User: The target is subunit IIA of a lactose/cellobiose-specific PTS transporter. The site is a mostly helical surface with an adjoining loop, and the minibinder faces it with two helices.

Target: MTKKILDVEMIAMTLIGYAGETKSLAYQAMSVAKEGKFDEAEELMKQATEEMLKAHELQTDLIVREAGGEKLDVGLIMVHSQDHLMTAILFKELAKEFIDIYKRLAQK

Starting binder: SIGKKIIKDIIQDLIISIEYLKKKEKELKEEVKKGKEESKEELEMVEKLIKLMKKILIRVIKRNKKLLQ

Predicted starting complex, target first:
Amino acid sequence: MTKKILDVEMIAMTLIGYAGETKSLAYQAMSVAKEGKFDEAEELMKQATEEMLKAHELQTDLIVREAGGEKLDVGLIMVHSQDHLMTAILFKELAKEFIDIYKRLAQK
Amino acid sequence: SIGKKIIKDIIQDLIISIEYLKKKEKELKEEVKKGKEESKEELEMVEKLIKLMKKILIRVIKRNKKLLQ
Repeated sequence: MTKKILDVEMIAMTLIGYAGETKSLAYQAMSVAKEGKFDEAEELMKQATEEMLKAHELQTDLIVREAGGEKLDVGLIMVHSQDHLMTAILFKELAKEFIDIYKRLAQK
Repeated sequence: SIGKKIIKDIIQDLIISIEYLKKKEKELKEEVKKGKEESKEELEMVEKLIKLMKKILIRVIKRNKKLLQ
């Protein structure tokens, strides 16, 4: 009847995975945009957003659980996962800006 | 290049995470073998996470094959 809730450590590992995928996709999007392949870059950025949303959803679940009174056992691996999540969010936004720059340069 | 360092760091973290989950999988398999029924659901979740992390690792390596030579 009761479904086991993912423990904090498993959530941290999953966050590392989704954040890593987000960064890798955003990096590739910038790389193909630099070559002028803007349709391909937009598809890769869409995929990066989808992976980032999966990470964000897990983070939101943690916030809801803590707000509901659960005492979360936060260790160094969870702190490390937050570093990856924050850097992935920033990196994806910077990639979006660089792609826009490449588009503008190509339209000279 | 900064891009190569970023991708290598991602790969290193994925590998370390997979190794940690495999150790946990081995421990849970022994618990299930000893009749600890509550470990069956946790084992299933760990096995799903290992599969997910391996899929991500393969995608990252494949996507960046030229960069990583």

How do they meet?

Reply: All structures and binding effects here are computed with a model, not measured. Binder helix 1 reaches target E9, M13, H80, H84 and F91, while helix 2 runs from target L6 and M10 past G17 and E21 to Q28.

User: In binder helix 2, L49 touches target M10, and I56 touches target G17 and E21. Determine whether the L49I/I56K design retains, exceeds or falls short of the start's binding.

Reply: It is predicted to retain it, and the start remains the running best. I49 adds target L6. K56 meets target G17 and Y18 and forms a salt bridge with target E51, but binder R59 loses its bridge to target E21. The gains and losses may cancel.

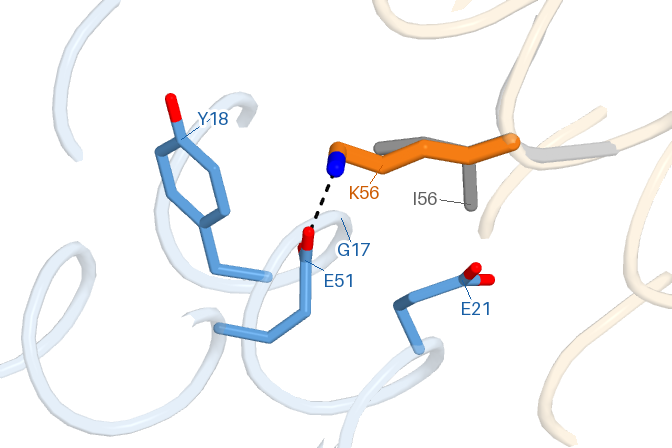
I56K beside target G17, Y18, E21 and E51, with the old side chain gray, the new one orange and target residues blue. These views use one predicted model apiece and draw its polar contacts as dashes; only those that persist from model to model count as bonds in the text.

User: Binder L52 rests on target Y18. Binder R63 bridges to target E21, hydrogen-bonds to target S24 and touches target L25 and Q28. Is L52K/R63K predicted to bind more strongly?

Reply: No, predicted binding is weaker. The binder cannot be placed reliably, so its new contacts are unknown. Lysine may miss arginine's branched hydrogen bonding, but either replacement could be responsible.

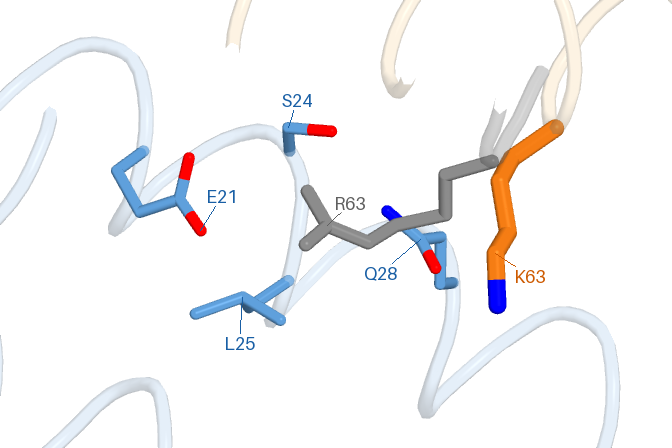
R63K with target E21, S24, L25 and Q28.

User: Binder E41 grazes target K3, and binder V60 sits against target S24. Where does E41T/V60Y stand relative to the running best?

Reply: Behind it in predicted binding, with no dependable docking arrangement. Tyrosine may be too bulky for valine's spot, though its effect is not isolated.

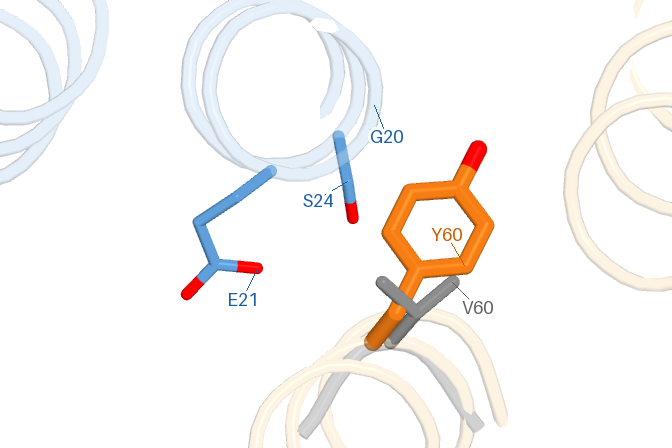
V60Y laid onto the earlier design's pose, near target G20, E21 and S24.

User: Would E41L/R59W help or hurt? Binder E41 skims target K3, while binder R59 pairs with target E21.

Reply: Hurt, the prediction says, and the placement is uncertain. Both replacements trade a charge for a hydrophobic group, and tryptophan cannot form that salt bridge, which may contribute.

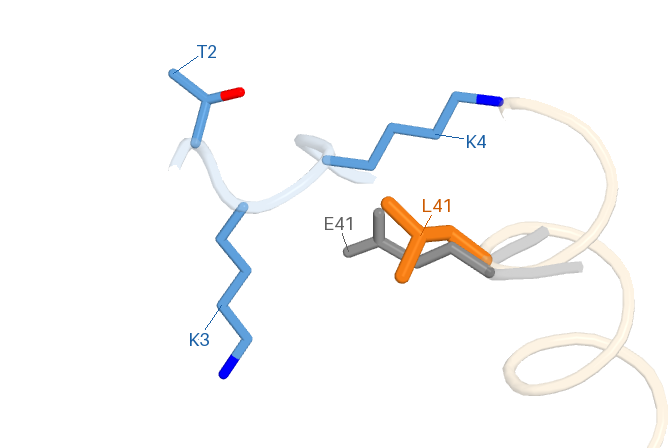
E41L laid onto the earlier design's pose, near target T2, K3 and K4.

User: Binder I6 leans on target F91, and binder I56 on target G17 and E21. Real talk, is I6V/I56L bad news for binding?

Reply: Yes, predicted binding suffers, and no trustworthy contacts emerge. Valine shortens the reach and leucine moves a branch, so either might spoil a close fit.

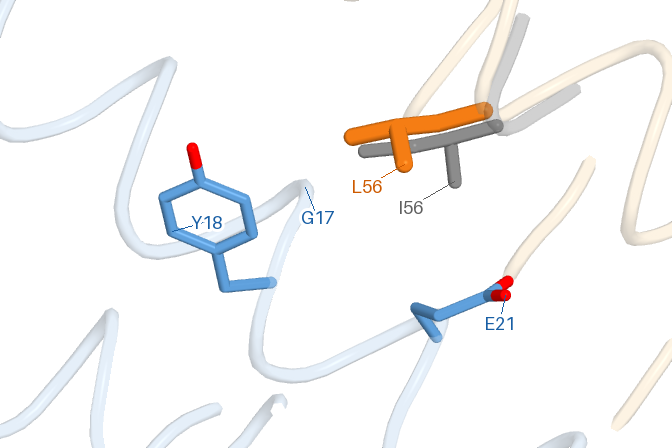
I56L with target G17, Y18 and E21.

User: Binder L49 contacts target M10, and binder M53 covers target G17. Does L49I/M53L retain, exceed or fall short of the running best's binding?

Reply: It exceeds it in the prediction and becomes the running best. I49 keeps target M10, while L53 only brushes target M13 and G17. Leucine is less flexible than methionine, but the contacts do not explain the gain.

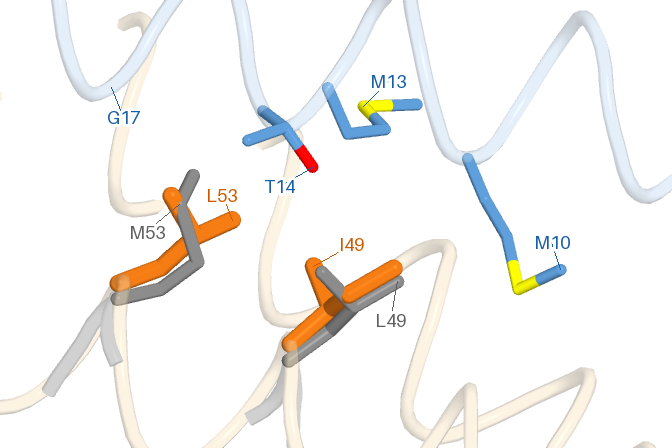
L49I and M53L with target M10, M13, T14 and G17.

User: Is I6E/I56S predicted to bind more strongly? These binder isoleucines meet target F91 and the target G17/E21 patch, respectively.

Reply: No, it is expected to bind far more weakly. Its position is unresolved, but polar side chains probably give up useful hydrophobic packing at one or both spots.

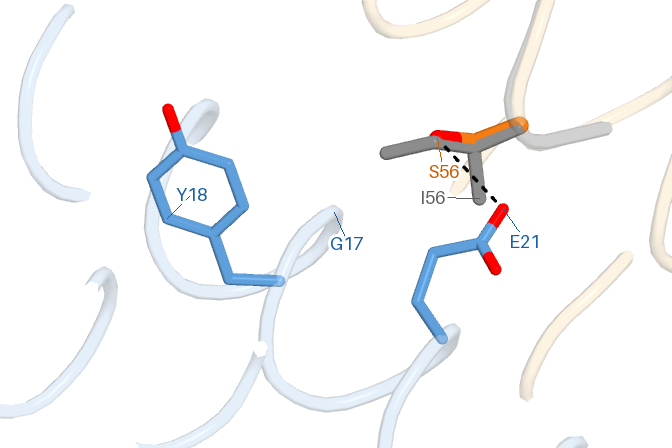
I56S with target G17, Y18 and E21.

User: L14 in binder helix 1 hardly reaches target G17, and K48 in helix 2 has no lasting target contact. Where does L14I/K48E stand?

Reply: Ahead in predicted binding, so both carry forward. Neither new residue consistently touches the target, although binder I10 gains contact with target K23. The benefit may be indirect, through helix packing or overall charge.

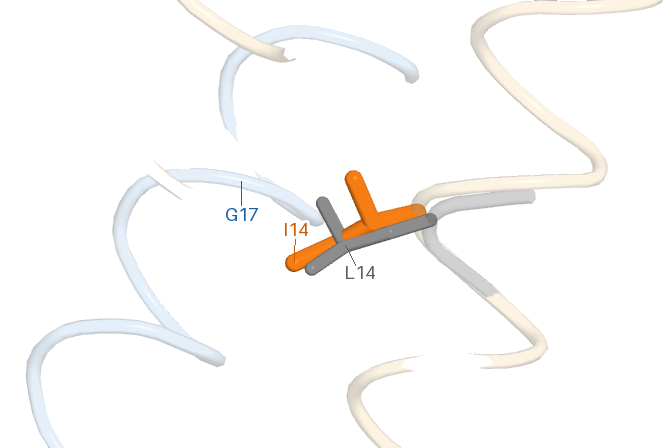
L14I near target G17.

User: Binder I6 touches target F91, and binder R59 bridges to target E21. Would I6M/R59K help or hurt?

Reply: Help, by the prediction, making this the running best. M6 spans target K23, Y27 and F91, while K59 merely grazes target E21. Methionine's longer reach plausibly outweighs the lost bridge.

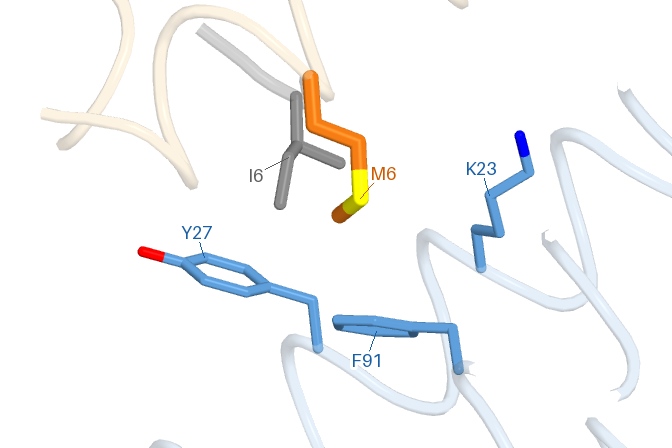
I6M with target K23, Y27 and F91.

User: Is M6I/R63K bad news? Binder M6 has that broad patch, and binder R63 engages target E21, S24, L25 and Q28.

Reply: Yes, predicted binding suffers greatly. I6 keeps only target F91. K63 still touches target L25 and Q28, with a backbone hydrogen bond to the latter, but loses target E21 and S24. Binder K59 picks up a bridge to target E21, apparently too little to compensate.

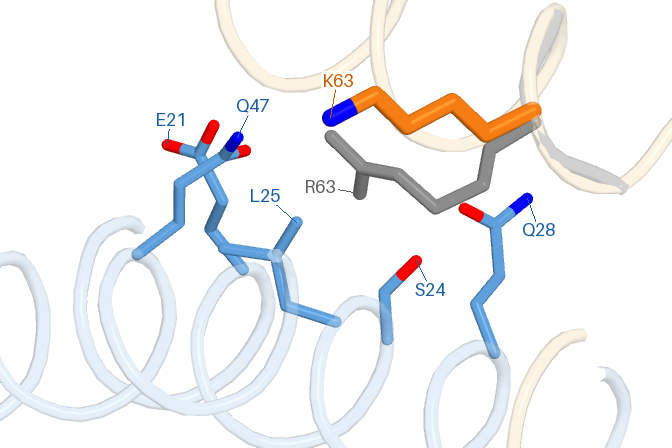
R63K with target E21, S24, L25, Q28 and Q47.

User: Binder I56 lies over target G17 and E21, and binder R63 pairs with that same glutamate. Does I56S/R63E retain, exceed or fall short of the running best's binding?

Reply: It falls far short in the prediction, without a reliable arrangement. Serine likely sacrifices packing, and E63 could repel target E21.

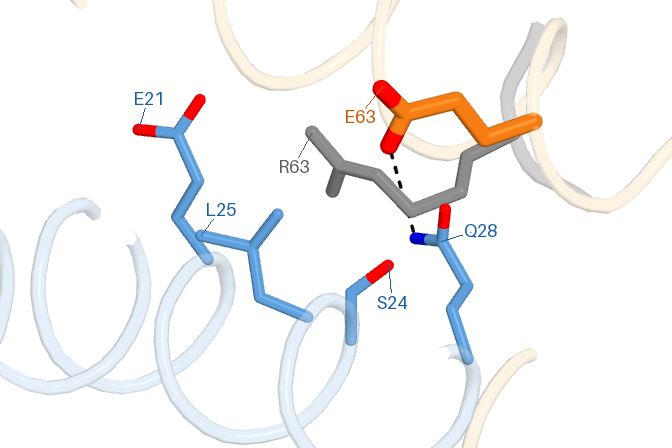
R63E with target E21, S24, L25 and Q28.

User: In binder helix 1, K24 now only skims target D7 and M10, and E27 has no regular target partner. Is K24R/E27R predicted to bind more strongly?

Reply: Yes, predicted binding is stronger, and both are kept. R24 bridges to target D7 and E9 and rests against target M10. Binder E44 and M45 gain target K4, while binder V46 loses target M10. R27 makes no stable contact, but its positive charge may suit this acidic end of the site.

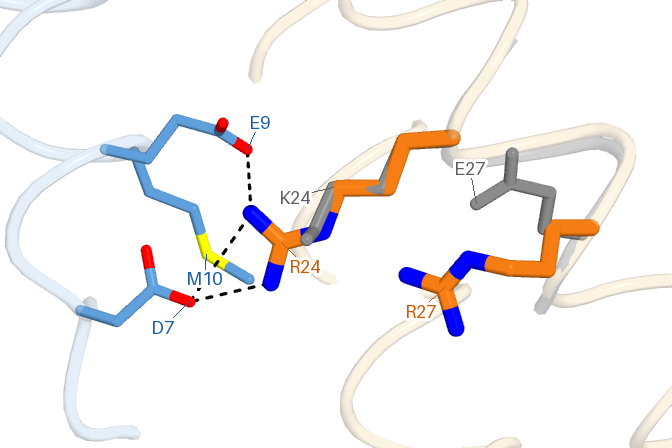
K24R and E27R with target D7, E9 and M10.

User: Binder R24 holds those bridges, and binder L53 lightly touches target M13 and G17. Where does R24K/L53M stand?

Reply: Behind the running best, as modelled. K24 keeps arginine's contacts, and M53 sits more fully on target M13 and G17. Other contacts appear, but binder M6 and I10 lose target K23, and binder I56 loses target E21. A shift across the interface may explain the drop, though neither replacement is isolated.

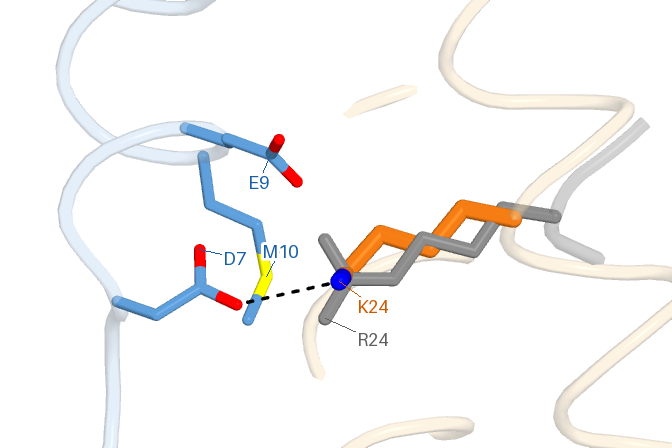
R24K with target D7, E9 and M10.

User: Would R24E/N64Y help or hurt? Binder R24 pairs with target D7 and E9, and binder N64 hydrogen-bonds to target S24.

Reply: It is predicted to hurt badly. Neither new residue holds on to the target, and the bridge from binder E44 to target K4 disappears. Glutamate is probably repelled by the acidic patch, and tyrosine may not fit where asparagine does.

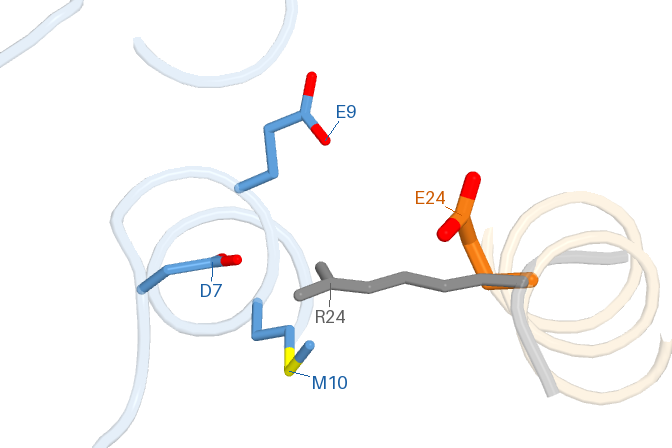
R24E with target D7, E9 and M10.

User: S17 in binder helix 1 lies against target M13. Is S17A bad news?

Reply: No, good news: predicted binding rises, and this becomes the running best. A17 touches the same methionine. Alanine favors helices and has no hydroxyl to bury, which likely suits that nonpolar neighbor.

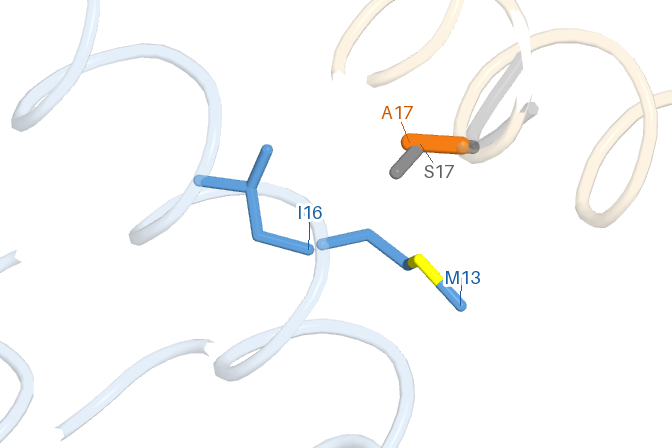
S17A with target M13 and I16.

User: Binder D13 hydrogen-bonds to target H80 and H84, and binder R24 engages target D7, E9 and M10. Does D13E/R24P retain, exceed or fall short of the running best's binding?

Reply: Predicted binding falls short. E13 preserves the histidine bonds, whereas P24 only brushes target L6. Lost salt bridges and proline's tendency to break helices are the likelier causes, though D13E is not tested alone.

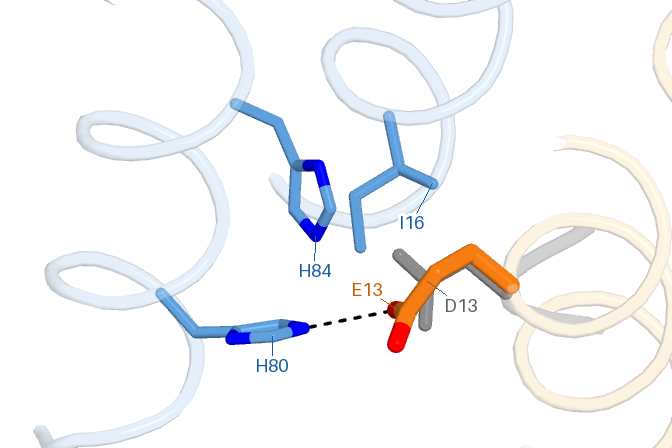
D13E with target I16, H80 and H84.

User: Which design is best overall?

Reply: The one carrying I6M, L14I, S17A, K24R, E27R, K48E, L49I, M53L and R59K. Its predicted binding is far better than the start's, and its interface is modelled with confidence.

Final binder: SIGKKMIKDIIQDIIIAIEYLKKREKRLKEEVKKGKEESKEELEMVEEIIKLLKKILIKVIKRNKKLLQ

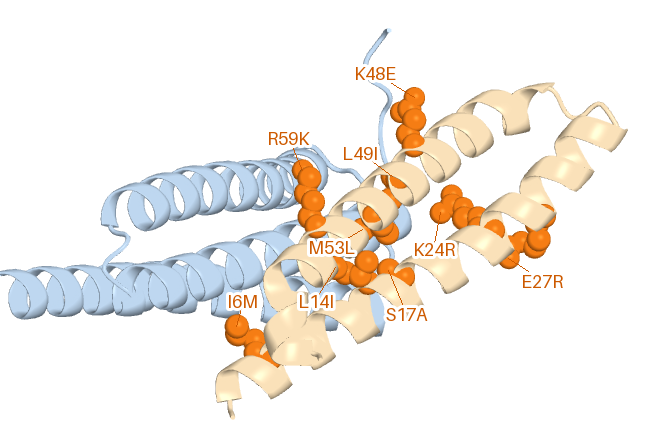
The final complex, with the target pale blue, the binder pale orange and side chains that differ from the start as orange spheres.

User: What does this target want from a binder?

Reply: On binder helix 1, the predictions favor methionine at 6 against target K23, Y27 and F91, alanine at 17 against target M13, and arginine at 24 beside target D7 and E9. Binder I7, I10 and Y20 add packing, and an acid at 13 meets the target histidines.

On helix 2, they favor hydrophobic residues at 49 and 52, isoleucine at 56 over target G17, compact V60 and N64 beside target S24, and arginine at 63 linking target E21 and S24.

Designs fare worse with serine or leucine at 56, lysine or glutamate at 63, glutamate or proline at 24, valine or glutamate at 6, or large aromatics at 59, 60 or 64. Only S17A is tested alone, so the other preferences are inferred from paired replacements and modelled contacts.